# Side-chain substitutions in a nanobody against a RelE/ParE family toxin

A protein surface that mixes oily and charged side chains poses an awkward chemical problem. Covering the oily groups is favorable, but covering a charge strips away its water, a cost that must be repaid with a hydrogen bond or an opposite charge. The site here, on a type II toxin-antitoxin system RelE/ParE family toxin from Parabacteroides, was such a mixture, spread over helices and a short stretch of strand.

The target sequence: MTCEWKKTAMAELTKATKYCAKTFGKRVAEKFLDSVDHQILLLAGNPLMGIHVPELDTSRRQYRTLLVHKLFKLVYYVDEKKSVLYIVSLWDVRRAPSTLISRIRKKKT

The starting binder, a nanobody (VHH): QLQLVESGGGLVQAGGSMRLSCAASRNFYTFEVGWHRQAPGKQRELVAKIYQSNTDYADSVKGRFTISRDNTKNTVYLQMNSLKVEDTAVYYCAADDIALDATYWGQGTQVTVSS

All structures and binding effects described here came from computation, not experiment. Each candidate made one substitution in the working design, meaning the best binder up to that point. Residues are numbered sequentially along each chain, without an antibody numbering scheme, and CDR1, CDR2 and CDR3 are the nanobody's three binding loops.

1. With tryptophan in place of Tyr29 in CDR1, the binder was expected to bind less tightly than the starting design. Neither version could be placed reliably on the toxin, so no contacts could explain why the larger ring fared worse. Tyrosine stayed.

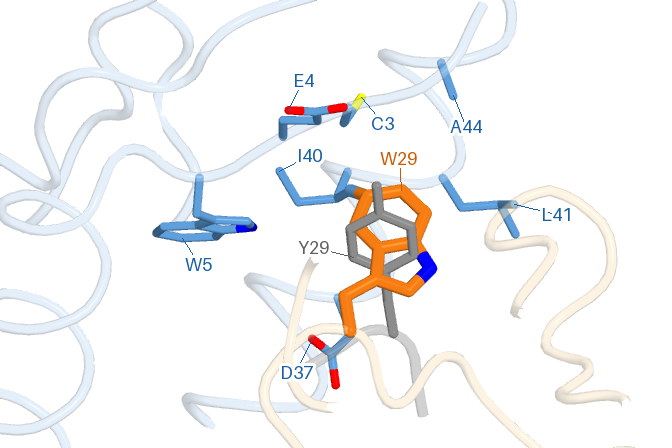
Tryptophan (orange) in place of binder Tyr29 (gray), with target residues in blue, including Trp5, Asp37, Ile40 and Leu41. The close-ups each come from a single predicted structure, whose polar contacts are dashed; the discussion ignores those that don't recur across predictions.

2. The candidate with arginine in place of Ser53 in CDR2 had lower predicted affinity than the working design. A small hydroxyl-bearing side chain became a long, positively charged one, but the binding geometry was uncertain before and after, leaving the cause open.

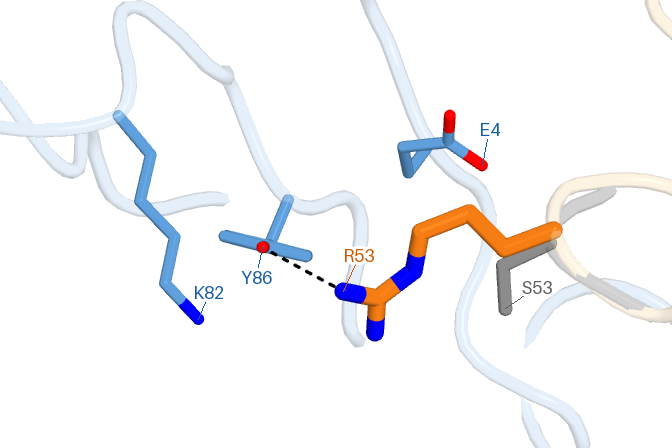
Arginine in place of binder Ser53, with the old binder laid onto the new pose beside target Glu4, Lys82 and Tyr86.

3. Carrying arginine in place of Tyr29, the nanobody was predicted to be a weaker binder than the working design. Exchanging this CDR1 ring for a flexible, charged chain produced no trustworthy arrangement of the two proteins, and the substitution was dropped.

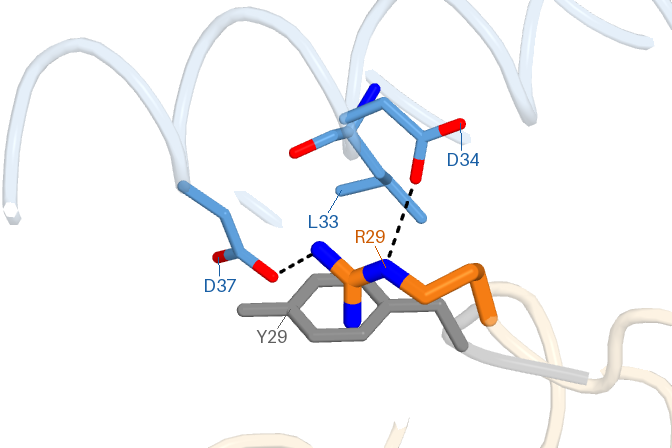
Arginine in place of binder Tyr29, with the old binder overlaid on the new pose near target Leu33, Asp34 and Asp37.

4. With asparagine in place of Ser53, binding was expected to be looser. An amide was a milder change to CDR2 than arginine had been, keeping the position neutral and polar. The complex was again too uncertain to interpret, and serine remained.

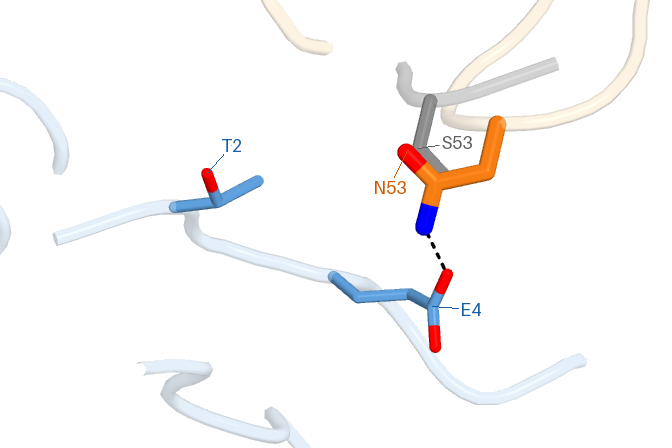
Asparagine in place of binder Ser53, shown with target Thr2 and Glu4.

5. For the candidate with phenylalanine in place of Ile98 in CDR3, computed affinity was lower. The side chain remained hydrophobic but changed from a compact branch to a broad ring. Without a dependable model of either complex, the loss could not be traced to any contact.

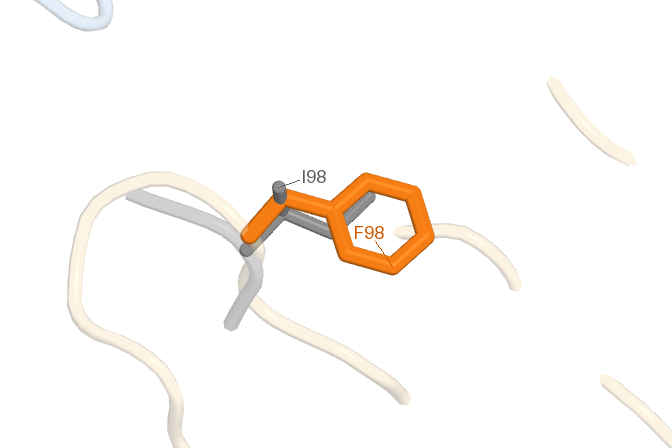
Phenylalanine in place of binder Ile98, with no target residue near enough to be drawn.

6. Carrying lysine in place of Asn27 in CDR1, the nanobody was modelled as a weaker binder. Lysine can pair with acidic side chains, which this site offered, but the added charge brought no well-defined way of sitting on the toxin. Asparagine was retained.

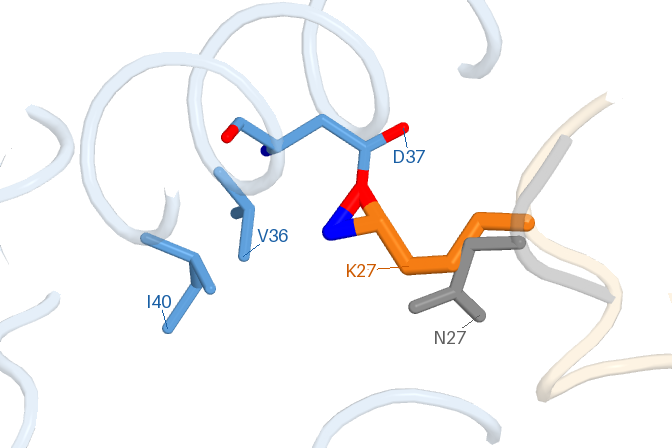
Lysine in place of binder Asn27, with the old binder superimposed on the new pose beside target Val36, Asp37 and Ile40.

7. With phenylalanine in place of Thr30 in CDR1, the binder was expected to hold the toxin less tightly. The substitution added bulk and removed a hydroxyl, and with the placement still unresolved, either could have mattered. The starting sequence remained the working design.

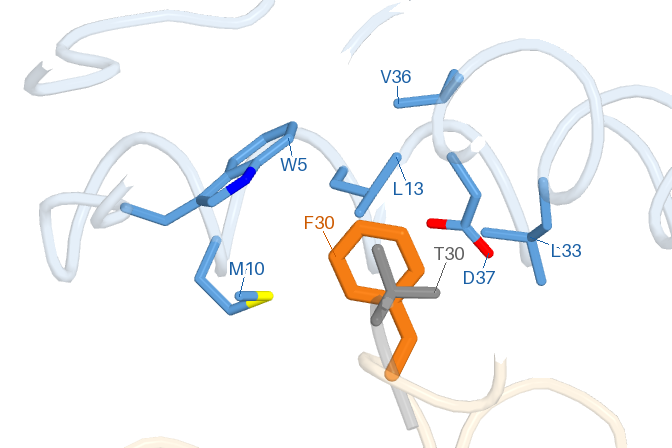
Phenylalanine in place of binder Thr30, among target residues including Trp5, Leu13, Leu33 and Asp37.

8. The candidate with isoleucine in place of Tyr29 had higher predicted affinity and became the working design. Unlike its parent, it could be positioned with confidence, and Ile29 rested against target Trp5, Leu13 and Asp37. Since tryptophan and arginine had both fared worse than tyrosine, this partly oily patch seemed to suit a hydrophobic side chain without a bulky ring.

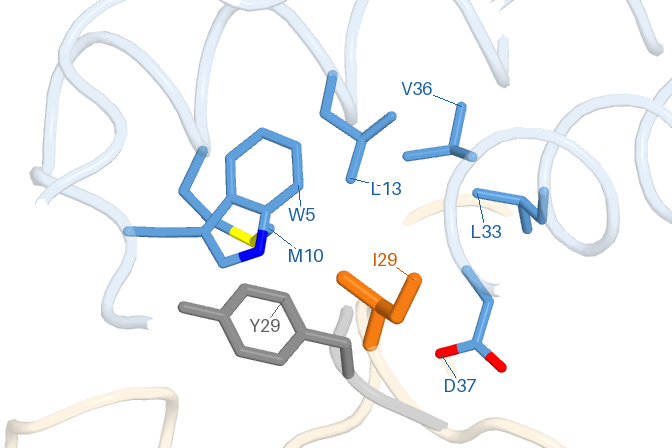
Isoleucine in place of binder Tyr29, with the old binder laid onto the new pose and target residues including Trp5, Leu13 and Asp37.

9. Carrying tyrosine in place of Asp56 in CDR2, the nanobody was predicted to be a weaker binder. Asp56 had made no consistent contact with the toxin, yet replacing it made the whole placement uncertain again. The contacts did not explain this, though an indirect effect on loop shape was possible. Aspartate stayed.

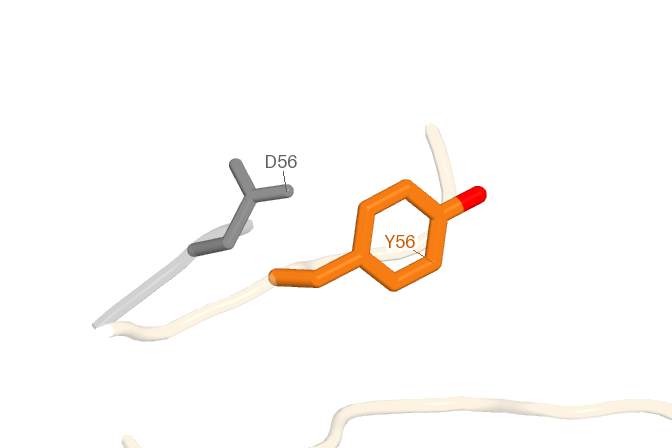
Tyrosine in place of binder Asp56, with no target residue within drawing distance.

10. With phenylalanine in place of Tyr51 in CDR2, the binder was expected to bind far more tightly, and the substitution was kept. Both rings lay against target Met10, and they differed only by tyrosine's hydroxyl. Removing it may have spared the cost of burying a polar group beside an oily methionine. Elsewhere, binder Tyr104 gained a hydrogen bond to target Lys26, while binder Ile29 lost its contact with target Leu13.

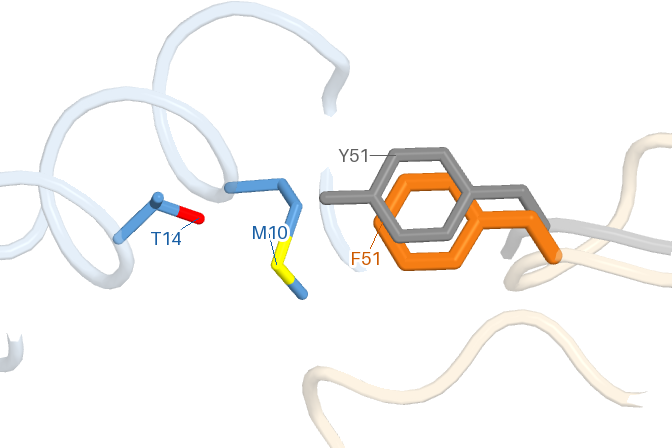
Phenylalanine in place of binder Tyr51, shown with target Met10 and Thr14.

11. The candidate with glutamate in place of Ile98 had lower computed affinity and was set aside. Isoleucine had only grazed target Thr14 and Lys18, and glutamate brushed that lysine without forming a salt bridge. Binder Gln52 gained a hydrogen bond to the backbone of target Trp5, and binder Leu100 met target Glu30 and Leu33. Losses in CDR1 may have outweighed those gains: Arg26 no longer packed against target Glu30, Asn27 lost its hydrogen bond to target Asp34, and Thr30 left target Leu33.

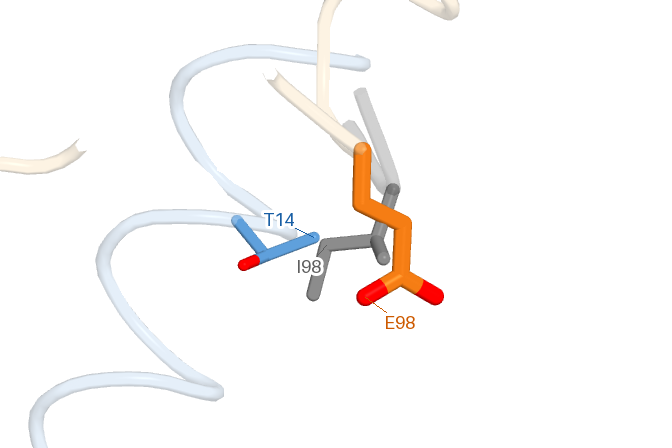
Glutamate in place of binder Ile98, shown with target Thr14.

12. Carrying methionine in place of Ile29, the nanobody was predicted to bind about as well as the working design, which kept its isoleucine. Where isoleucine touched target Trp5 and Asp37, methionine lay along target Leu33, Val36 and Asp37. The tie suggested that a nonaromatic, hydrophobic side chain mattered more here than one exact set of neighbors.

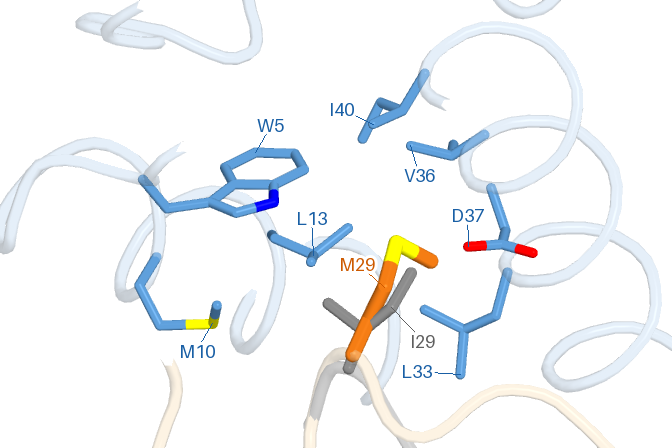
Methionine in place of binder Ile29, among target residues including Trp5, Leu33, Val36 and Asp37.

13. With leucine in place of Ile98, the binder was expected to bind less tightly. Leucine kept only a glancing contact with target Thr14. Binder Gln52 and Ser53 gained hydrogen bonds to the target's Trp5 backbone and Glu4, respectively, but binder Thr30, Gln52 and Leu100 lost their respective packing against target Leu33, Met10 and Lys26. Isoleucine stayed, having outranked phenylalanine, glutamate and its own isomer, perhaps because branching next to the backbone helped shape CDR3.

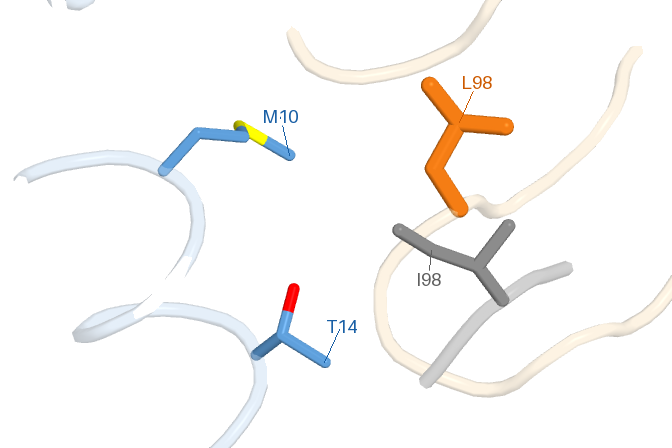
Leucine in place of binder Ile98, shown with target Met10 and Thr14.

14. For the candidate with lysine in place of Arg26 in CDR1, predicted affinity was lower. Arginine had lain against target Glu30 and formed a salt bridge with it, whereas lysine scarcely reached it. Binder Asn27 also lost contact with target Asp37, and binder Tyr104 its hydrogen bond to target Lys26, although binder Ile29 regained target Leu13. Positive charge alone was apparently insufficient without arginine's reach and broad guanidinium group, and arginine remained.

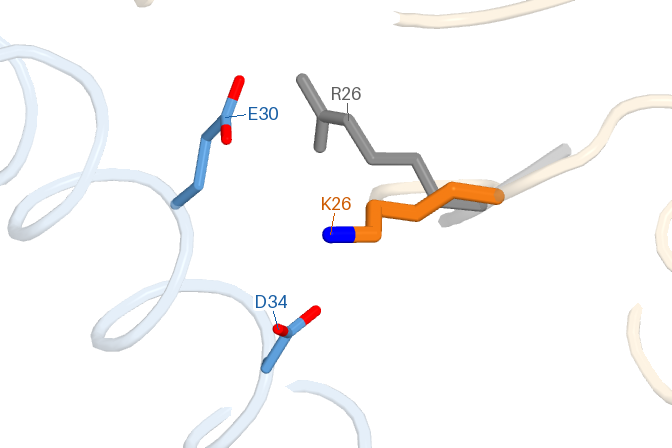
Lysine in place of binder Arg26, shown with target Glu30 and Asp34.

15. Carrying serine in place of Asp97 in CDR3, the nanobody was modelled as a stronger binder and became the working design. Aspartate had no stable target contact and serine only skimmed target Leu33, so the benefit was probably indirect, perhaps from removing a negative charge near an acidic helix. Binder Ile29 gained a backbone hydrogen bond to target Asp37 and packing against target Ile40, while binder Arg26 shifted its packing from target Glu30 to Asp34. Binder Thr30 and Gln52 lost contact with target Leu33 and Met10, respectively.

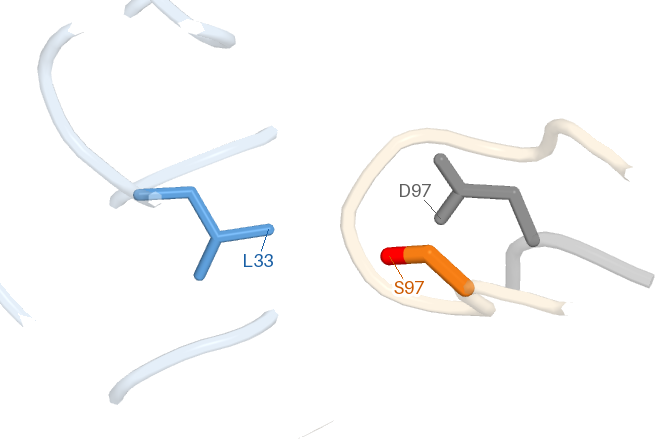
Serine in place of binder Asp97, shown with target Leu33.

16. With glycine in place of Phe28 in CDR1, binding was expected to weaken. Both residues made only marginal contact with target Asp37, but neighboring binder Ile29 lost its backbone hydrogen bond to that aspartate. Glycine allows a backbone much more freedom, so the phenylalanine, which was retained, may have served to steady the loop.

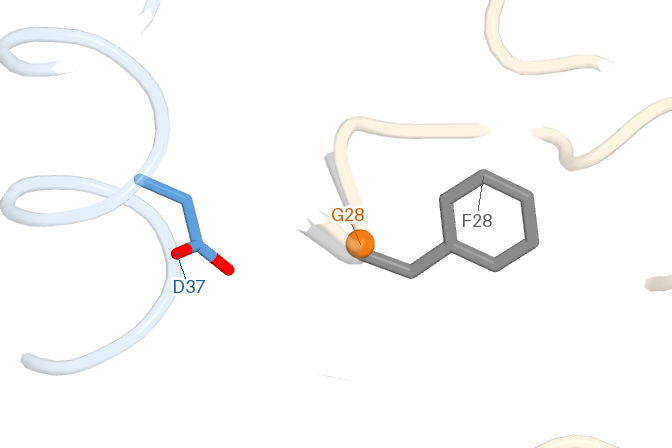
Glycine in place of binder Phe28, shown with target Asp37.

17. The candidate with phenylalanine in place of Gln52 in CDR2 had far lower predicted affinity and was discarded. Glutamine had nestled against target Glu4 and Trp5 and formed a hydrogen bond with the latter's backbone. Phenylalanine touched target Trp5 and Met10, but its ring could not supply that bond, plausibly leaving a polar group on the strand without a partner. Binder Arg26 and Thr30 also lost packing against target Asp34 and Met10, respectively.

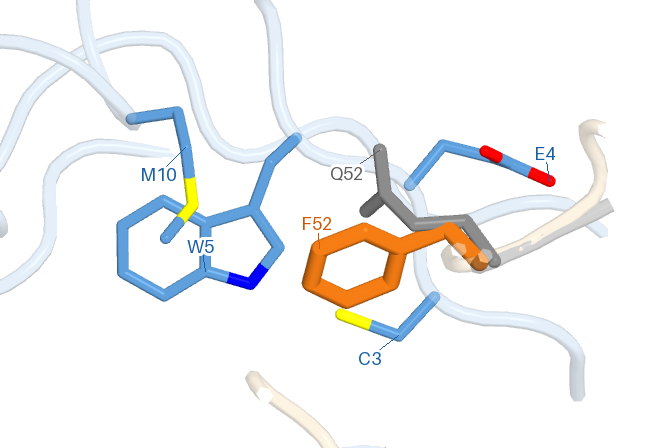
Phenylalanine in place of binder Gln52, shown with target Cys3, Glu4, Trp5 and Met10.

18. Carrying leucine in place of Asn27, the nanobody was predicted to be a stronger binder, and the substitution was kept. Asparagine's side-chain hydrogen bond to target Asp34 disappeared, but the bond from the binder's backbone survived. Leucine preserved the contacts with target Asp37 and His38 and extended them to Leu41. The added hydrophobic packing may have been worth more than a polar bond that had to compete with water.

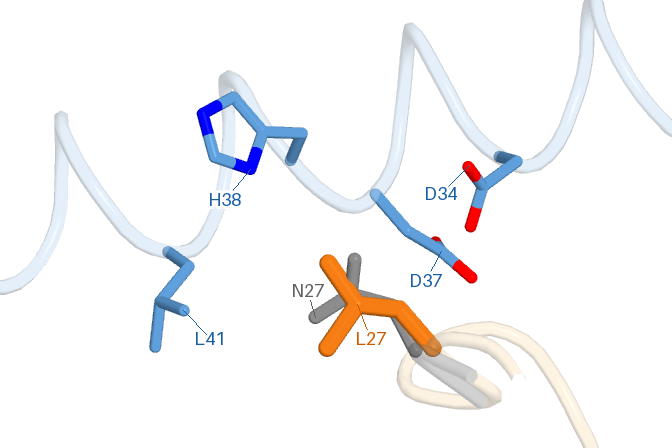
Leucine in place of binder Asn27, shown with target Asp34, Asp37, His38 and Leu41.

The best design overall was candidate 18, which combined Leu27, Ile29, Phe51 and Ser97. Its predicted binding was far better than that of the starting design, and its interface was modelled with confidence.

Its sequence: QLQLVESGGGLVQAGGSMRLSCAASRLFITFEVGWHRQAPGKQRELVAKIFQSNTDYADSVKGRFTISRDNTKNTVYLQMNSLKVEDTAVYYCAADSIALDATYWGQGTQVTVSS

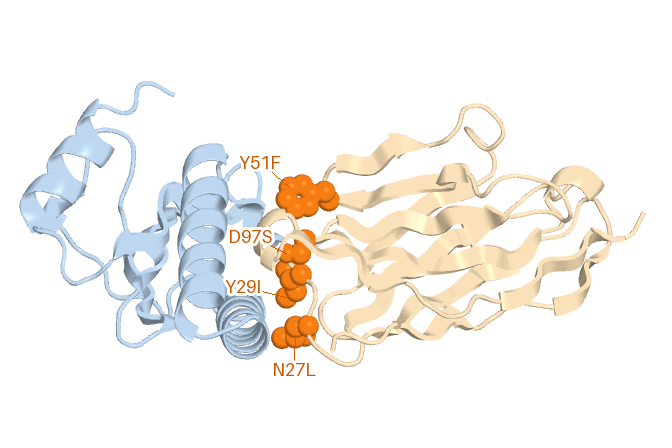
The whole final complex, with the target in pale blue, the binder in pale orange and the side chains that differ from the start as orange spheres.

Against this toxin, the predictions favored a CDR1 that offered hydrophobic side chains while giving the target's acidic groups polar partners. Binder Leu27 and Ile29 both reached target Leu41, with Ile29 also covering target Ile40, while their backbones bonded to target Asp34 and Asp37, respectively. Methionine was a comparable choice at position 29 when tried. Binder Arg26 supplied the salt bridge to target Glu30, binder Thr30 bonded to target Asp37 while resting against Trp5 and Leu13, and binder Phe31 covered target Leu33.

In CDR2, they favored a ring without a hydroxyl at position 51, against target Met10, followed by neutral polar residues facing the strand: Gln52 for the backbone of target Trp5 and Ser53 for target Glu4. In CDR3, they preferred a small, uncharged serine at 97 and isoleucine at 98, although neither touched the toxin much. That loop's packing came from Ala99, against target Thr14 and Thr17, and Leu100, against target Thr17, Ala29, Glu30 and Leu33, with binder Tyr104 adding a hydrogen bond to target Glu30.

The predictions argued against aromatic rings or arginine at binder position 29, phenylalanine at 30 and especially 52, lysine at 26 or 27, and arginine or asparagine at 53. They also urged caution at positions 28, 56 and 98, where the side chains had little direct contact with the target, yet every replacement tried lowered the expected affinity.